Scientist: The target is a group-specific protein from Bacillales: MNFVYHMVPGNMSGHYLIPLNKMKNLDENLYAKYISKYDDHPDREFLVEREVPLLGCLWNDVVHFSTLHPHHIYRELKKLDLNLKDDLHFYKIPIESLKDNENVLYHYDKKHYHGPEAPIAPENIGWMDIDDYEELGSLPMDTLKYFVEESKKEERVGMFHFVPHVLSKGRVSVEDAEVINWSEGIEDEQKPPE

The starting nanobody is: DVQLVESGGGLVQPGGSLRLSCAASGRTFSLDGMGWFRQAPGKEREFIGAIRFLTNKIYYALSEKGRFTISRDNSKNTLYLQMNSLRPEDTAVYYCAAITLDRDELIPPEYYWGQGTLVTVSS

Here is the predicted structure of the unmutated complex.
Amino acid sequence: MNFVYHMVPGNMSGHYLIPLNKMKNLDENLYAKYISKYDDHPDREFLVEREVPLLGCLWNDVVHFSTLHPHHIYRELKKLDLNLKDDLHFYKIPIESLKDNENVLYHYDKKHYHGPEAPIAPENIGWMDIDDYEELGSLPMDTLKYFVEESKKEERVGMFHFVPHVLSKGRVSVEDAEVINWSEGIEDEQKPPE
Amino acid sequence: DVQLVESGGGLVQPGGSLRLSCAASGRTFSLDGMGWFRQAPGKEREFIGAIRFLTNKIYYALSEKGRFTISRDNSKNTLYLQMNSLRPEDTAVYYCAAITLDRDELIPPEYYWGQGTLVTVSS
């Protein structure tokens, strides 16, 4: 079985992850809280207007999921001796929870990435069938290189930079999701050999 | 394995219309879809619209919805882009794209591209 990953929102309500633009219509107070994470003026302005090719919608009309188990990120950031929270919780969501939505895979490939102000390059996006989905098994090399370079600058590090994402158009149920802590090891790696 | 040939570009006045064609040949049974992109001078290539073959659903960029229409002629293996109410800012090289069906979903999809056809909207 294959999974996608999404951070548990601080004030999670109900059993659905909801695209930010849909949340505005349902709960203006919760929307205001979530939109405040875009208070970084340059990134906020571009991301609000960014279009998702192949779905014909906006960046904030989709729910964004990591294809990579977050422990891979925690482990590599910990090796770099960064000040990390050891407790950061994620939904581990079966891919089948996305079956009723239209989905694309955003590859987030460095060689085709031209910043948030540029349109998403065609080579960086494709339609995704949940029956063909496999989660990413290891940290991309470009993500690791990004962590190493940014850690030398003593600045904040984008935890999922250059990690492929599933973008799902609509709300996504978390009723079948497990909640995991990124500092705890991956289940298959923790099991003793039989 | 897929070759794409665009045609129908040219000079048109503001408010005019053009119909672009894209003839596909080769291993077209392996395609997940086809679409149109454009690139204005000094800008990145941008999405106009695409049809996904599995579902026959057509997707349009938000800015182009209502002015542009994608259609397909399966008997001729041809994709069309009907462009109406053209504006000077629609001036660009228009590219036809074919998107492969790849079972290894974590490898970026291969896109096949035509050579492009120039559309100039000017009085």

Where do they meet?

Colleague: Numbering each chain sequentially, binder A50 and R52 in CDR2 and I99 in CDR3 gather around W127, on a target strand. Binder Y59 also reaches it, along with target L54, L55 and E102. Framework residues F37 and W113 rest against target P122, while CDR3 extends to target H107, E134 and L136. All structures and binding outcomes here are predictions from a modeled interface, not measurements.

Scientist: What does E105A in CDR3 do?

Colleague: It scores far above the start and becomes the parent for further substitutions. The glutamate sits against target E134, pairing two negative charges. Alanine instead packs against target M128 and forms a backbone hydrogen bond with D132, while binder P109 gains contact with target I125. Removing the repulsion probably lets the loop settle.

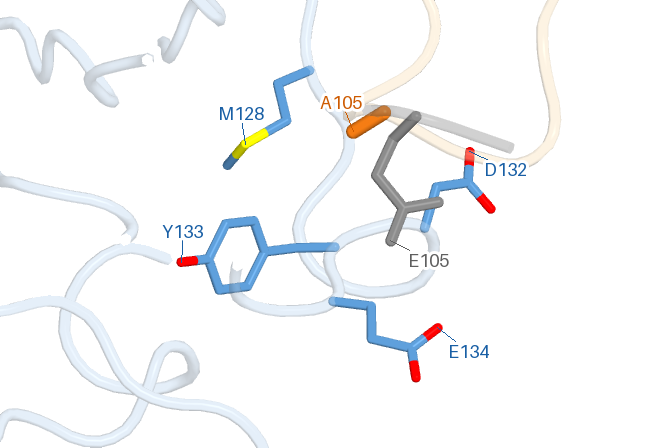
E105A near target M128, D132 and E134, with the old side chain gray, the new one orange and target residues blue. In every panel, a dashed line is a polar contact in that particular model; the discussion ignores those that don't recur across predictions.

Scientist: And D32N+P108D, in CDR1 and CDR3?

Colleague: That design falls far below the parent. Binder D32 lies against target W127, which asparagine only grazes. Binder P108 rests on target H107, whereas aspartate finds no lasting partner. The nanobody shifts, and its P109 leaves target I125. Either substitution could be responsible.

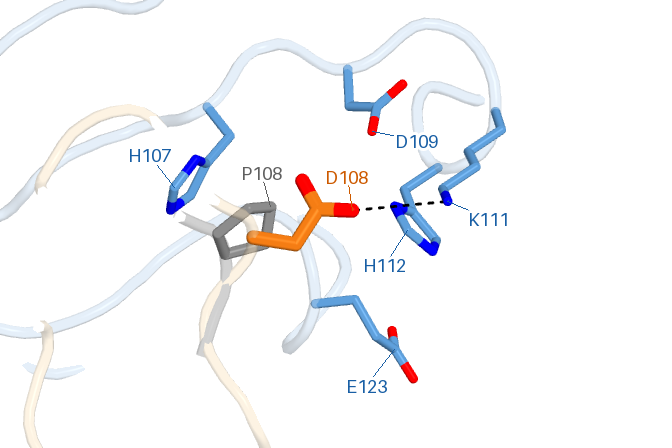
P108D with target H107, D109 and E123.

Scientist: How about R52M in CDR2?

Colleague: It scores far below the parent. Arginine lies against target W127, but with methionine the nanobody has no reliable placement, so its contacts are unknown. Methionine is long and flexible, yet lacks the flat, positively charged tip that may suit a tryptophan ring.

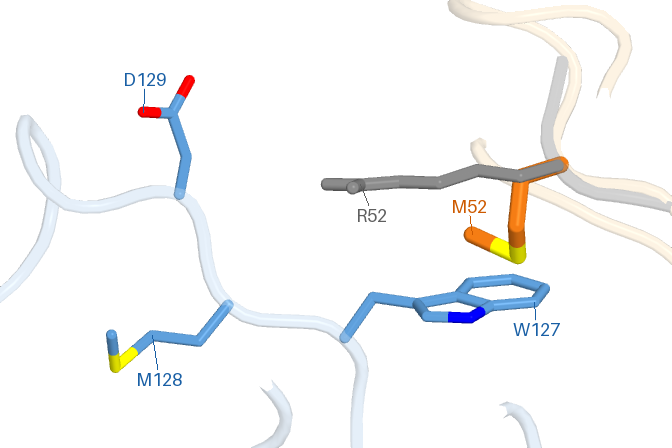
R52M laid onto the parent's pose, near target W127, M128 and D129.

Scientist: What about R52H?

Colleague: Histidine also lands far below the parent, and the binding arrangement is again uncertain. It offers a ring but is shorter and mostly uncharged, so it may not reproduce arginine's fit against target W127.

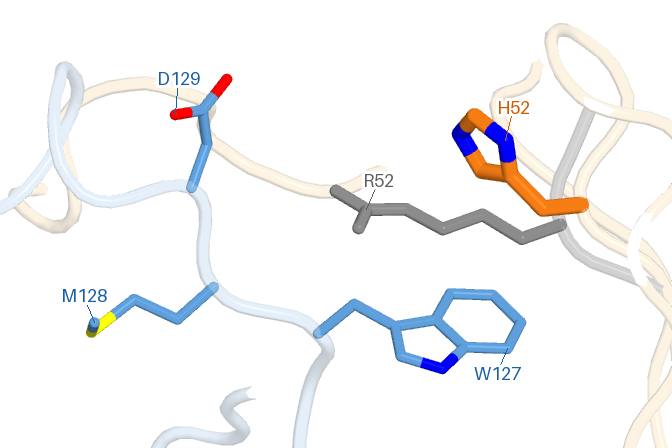
R52H superimposed on the parent's pose, beside target W127, M128 and D129.

Scientist: How does I51L+Y59F, both in CDR2, compare?

Colleague: It comes in far below the parent. Binder position 51 loses its faint contact with target W127. Y59 has a hydrogen bond to target E102 and packs against L54, L55 and W127; phenylalanine, in a shifted pose, merely brushes target E45. Binder L62 also loses its packing against target E51. With two substitutions, the missing hydroxyl cannot be singled out.

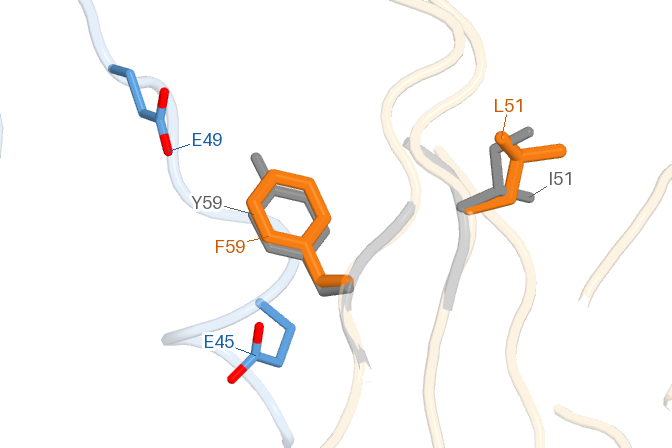
I51L+Y59F near target E45 and E49, with the parent laid onto the new pose.

Scientist: What happens with D32I in CDR1?

Colleague: The design scores far below the parent. Aspartate contacts target W127, while isoleucine leaves no trustworthy arrangement to inspect. Its branched side chain might disturb the loop, but the contacts do not establish a cause.

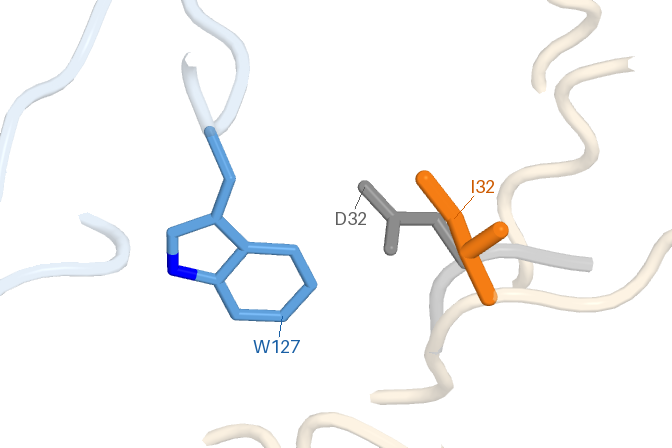
D32I placed on the parent's pose, beside target W127.

Scientist: And L101A+D102A in CDR3?

Colleague: This scores above the parent and replaces it. Binder L101 has no stable contact, and D102 only skims target D132. Now A101 brushes target W127, while A102 packs against target L105 and G126 and bonds backbone to backbone with W127. Binder A105 adds target T67 and L136, although binder D104 approaches the like charge of target E134. Smaller side chains plausibly let the loop lie closer to the strand.

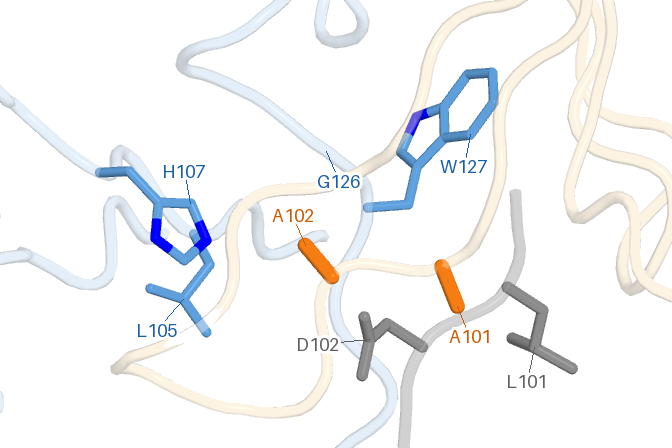
L101A+D102A with target L105, G126 and W127, the parent laid onto the new pose.

Scientist: With those alanines in place, what does R52N do?

Colleague: It drops far below the parent. Asparagine still contacts target W127, but the nanobody moves, breaking hydrogen bonds from binder I107 to target H107 and from binder Y111 to target P122. Simply touching the tryptophan seems insufficient; arginine's reach or charge may help orient the binder.

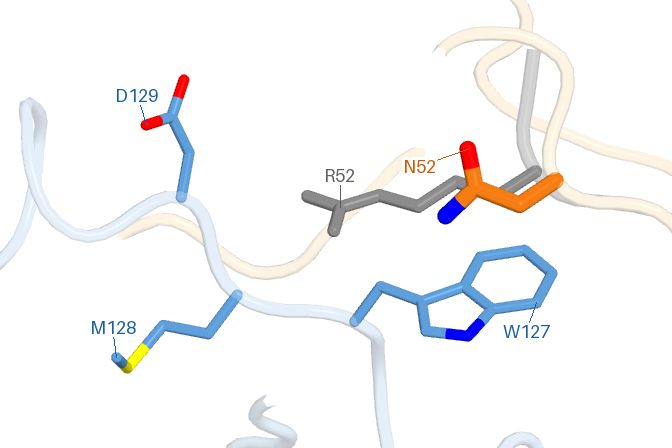
R52N beside target W127, M128 and D129.

Scientist: Where does R52I+Y59I come out?

Colleague: Far below the parent. Both original residues contact target W127, and the tyrosine also bonds to target E102. The variant has no dependable pose. Two short, branched side chains may cover this surface poorly, though their effects cannot be separated.

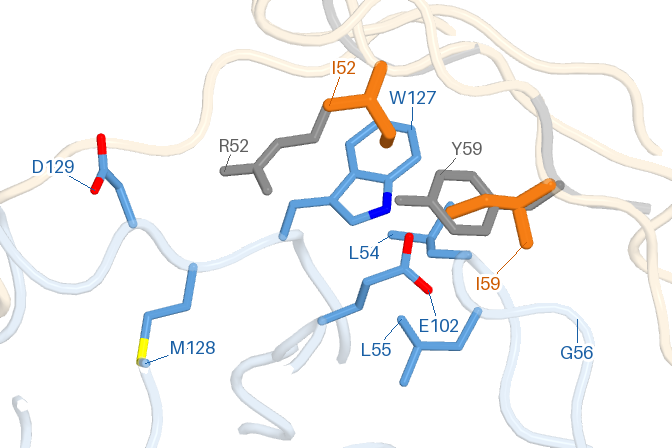
R52I+Y59I on the parent's pose, with target L54, L55, E102 and W127.

Scientist: What about L106S+Y111W in CDR3?

Colleague: It scores about level with the parent, which stays. Serine gives up leucine's packing against target L136 for glancing contacts. Tryptophan keeps tyrosine's hydrogen bonds to the backbone of target P122 and I125, and adds packing against L54 and E123. Binder A105 gains target E135, while binder P109 loses target G126. These gains and losses may cancel.

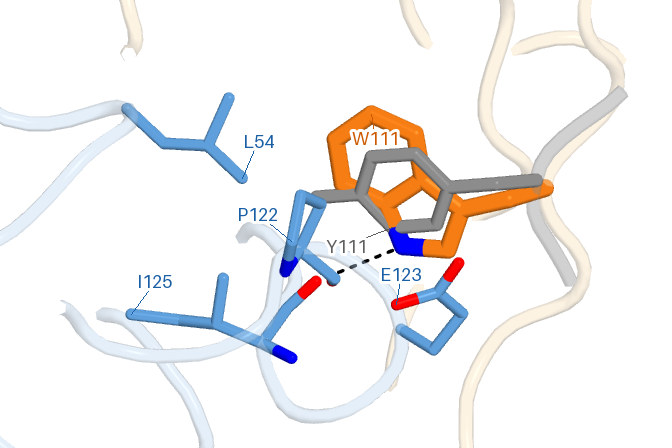
Y111W among target L54, P122, E123 and I125.

Scientist: And D104S+L106S, in the same loop?

Colleague: That pair scores above the parent and is carried forward. Binder position 104 no longer puts a negative charge near target E134, and instead makes a backbone hydrogen bond to target H107. S106 again only grazes target H107 and L136, and binder A105 gains target E135. Charge relief is a plausible explanation, although D104S is not seen alone.

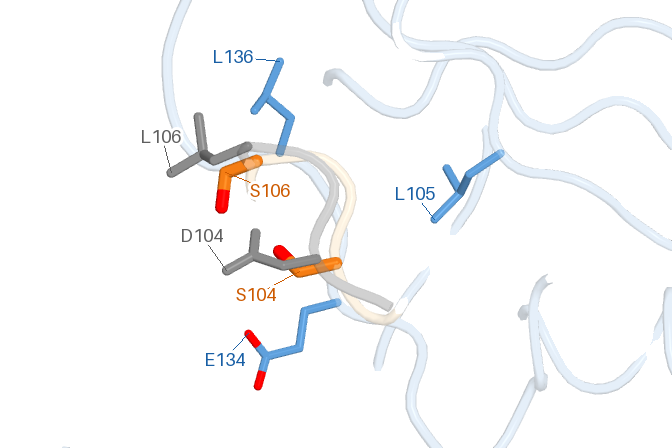
D104S+L106S near target L105, E134 and L136.

Scientist: How does G33A+R52I, in CDR1 and CDR2, fare?

Colleague: It ranks far below the new parent. Alanine loses glycine's light touch on target W127. Isoleucine still meets that ring, but binder A50 and I99 no longer do, and binder K57 stops packing against target E102. Together, the substitutions appear to loosen the cluster around the tryptophan.

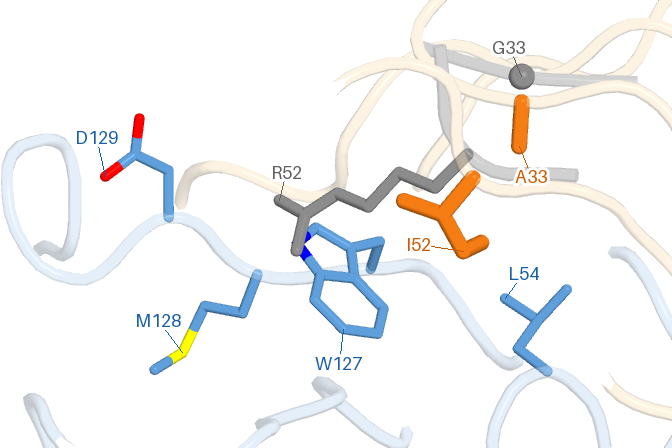
G33A+R52I with target L54, W127 and M128.

Scientist: What of Y59L+R103M, in CDR2 and CDR3?

Colleague: This one scores below the parent. Leucine retains only target L55, losing L54, W127 and the hydrogen bond to E102. Binder R103 packs against target D132, which methionine scarcely reaches. Binder R52 gains a hydrogen bond to the backbone of target M128, apparently too little to compensate.

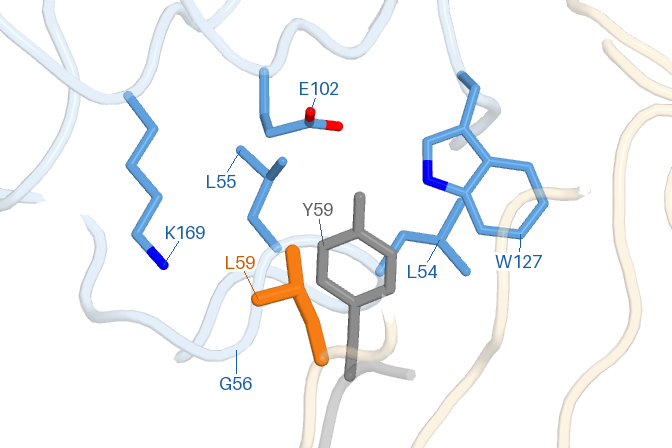
Y59L with target L54, L55, E102 and W127.

Scientist: And K57R+R103S, in those same loops?

Colleague: The design roughly ties with the parent and is not kept. Arginine preserves lysine's salt bridge to target E102 but approaches the positive target K169. Serine maintains contact with target D132 and adds hydrogen bonds to the backbone of D129 and E134. Binder S104 also bonds to target E134, while binder A102 loses target L105. The repulsion and lost packing may offset the added bonds.

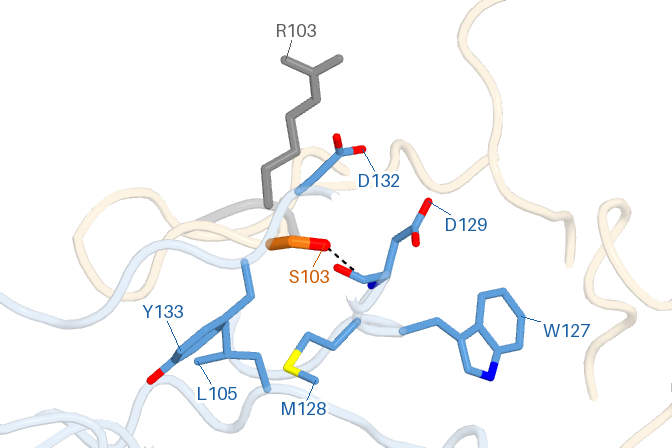
R103S near target M128, D129 and D132.

Scientist: What does D32Y+Y59F, in CDR1 and CDR2, give?

Colleague: It scores about the same, so the parent stands. Binder position 32 trades a faint touch on target W127 for a hydrogen bond to target D132. Phenylalanine keeps tyrosine's packing without its bond to target E102, while binder R52 gains a salt bridge there and a hydrogen bond to the backbone of target M128. The hydroxyl at 59 therefore looks dispensable, at least in this pairing.

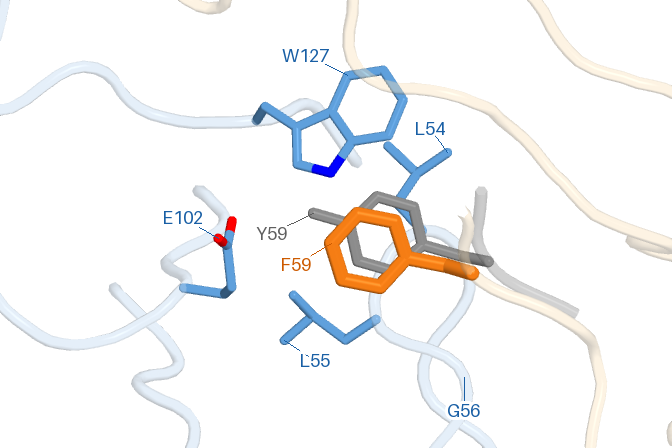
Y59F beside target L54, L55, E102 and W127.

Scientist: Which design ranks highest overall?

Colleague: The one carrying L101A+D102A+D104S+E105A+L106S, which scores far above the start and has a confidently predicted interface: DVQLVESGGGLVQPGGSLRLSCAASGRTFSLDGMGWFRQAPGKEREFIGAIRFLTNKIYYALSEKGRFTISRDNSKNTLYLQMNSLRPEDTAVYYCAAITAARSASIPPEYYWGQGTLVTVSS

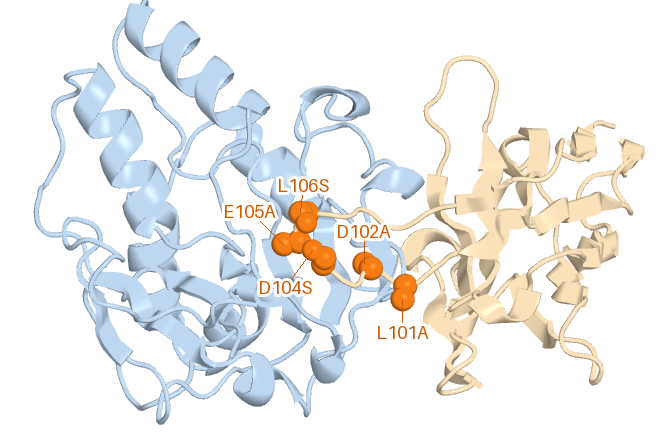
The final complex, with the target pale blue, the binder pale orange and side chains that differ from the start as orange spheres.

Scientist: So what does this target want from a binder?

Colleague: The predictions favor enclosing target W127 with binder A50, R52, Y59 and I99. Position 52 appears to need arginine, since every replacement design scores far lower. Position 59 seems to prefer an aromatic ring spanning target L54, L55 and W127, with a positive residue at binder 57 facing target E102. The best design also keeps binder F37, Y111 and W113 around target P122, binder P108 against target H107, and binder F47 and L62 along the target loop containing L54.

In CDR3, the predictions favor small, neutral residues, with alanines at 101, 102 and 105 and serines at 104 and 106, probably letting the backbone approach and form hydrogen bonds. Of these substitutions, only E105A is assessed alone. They disfavor acidic side chains near target E134, isoleucine at binder 32, and loosening the packing around target W127.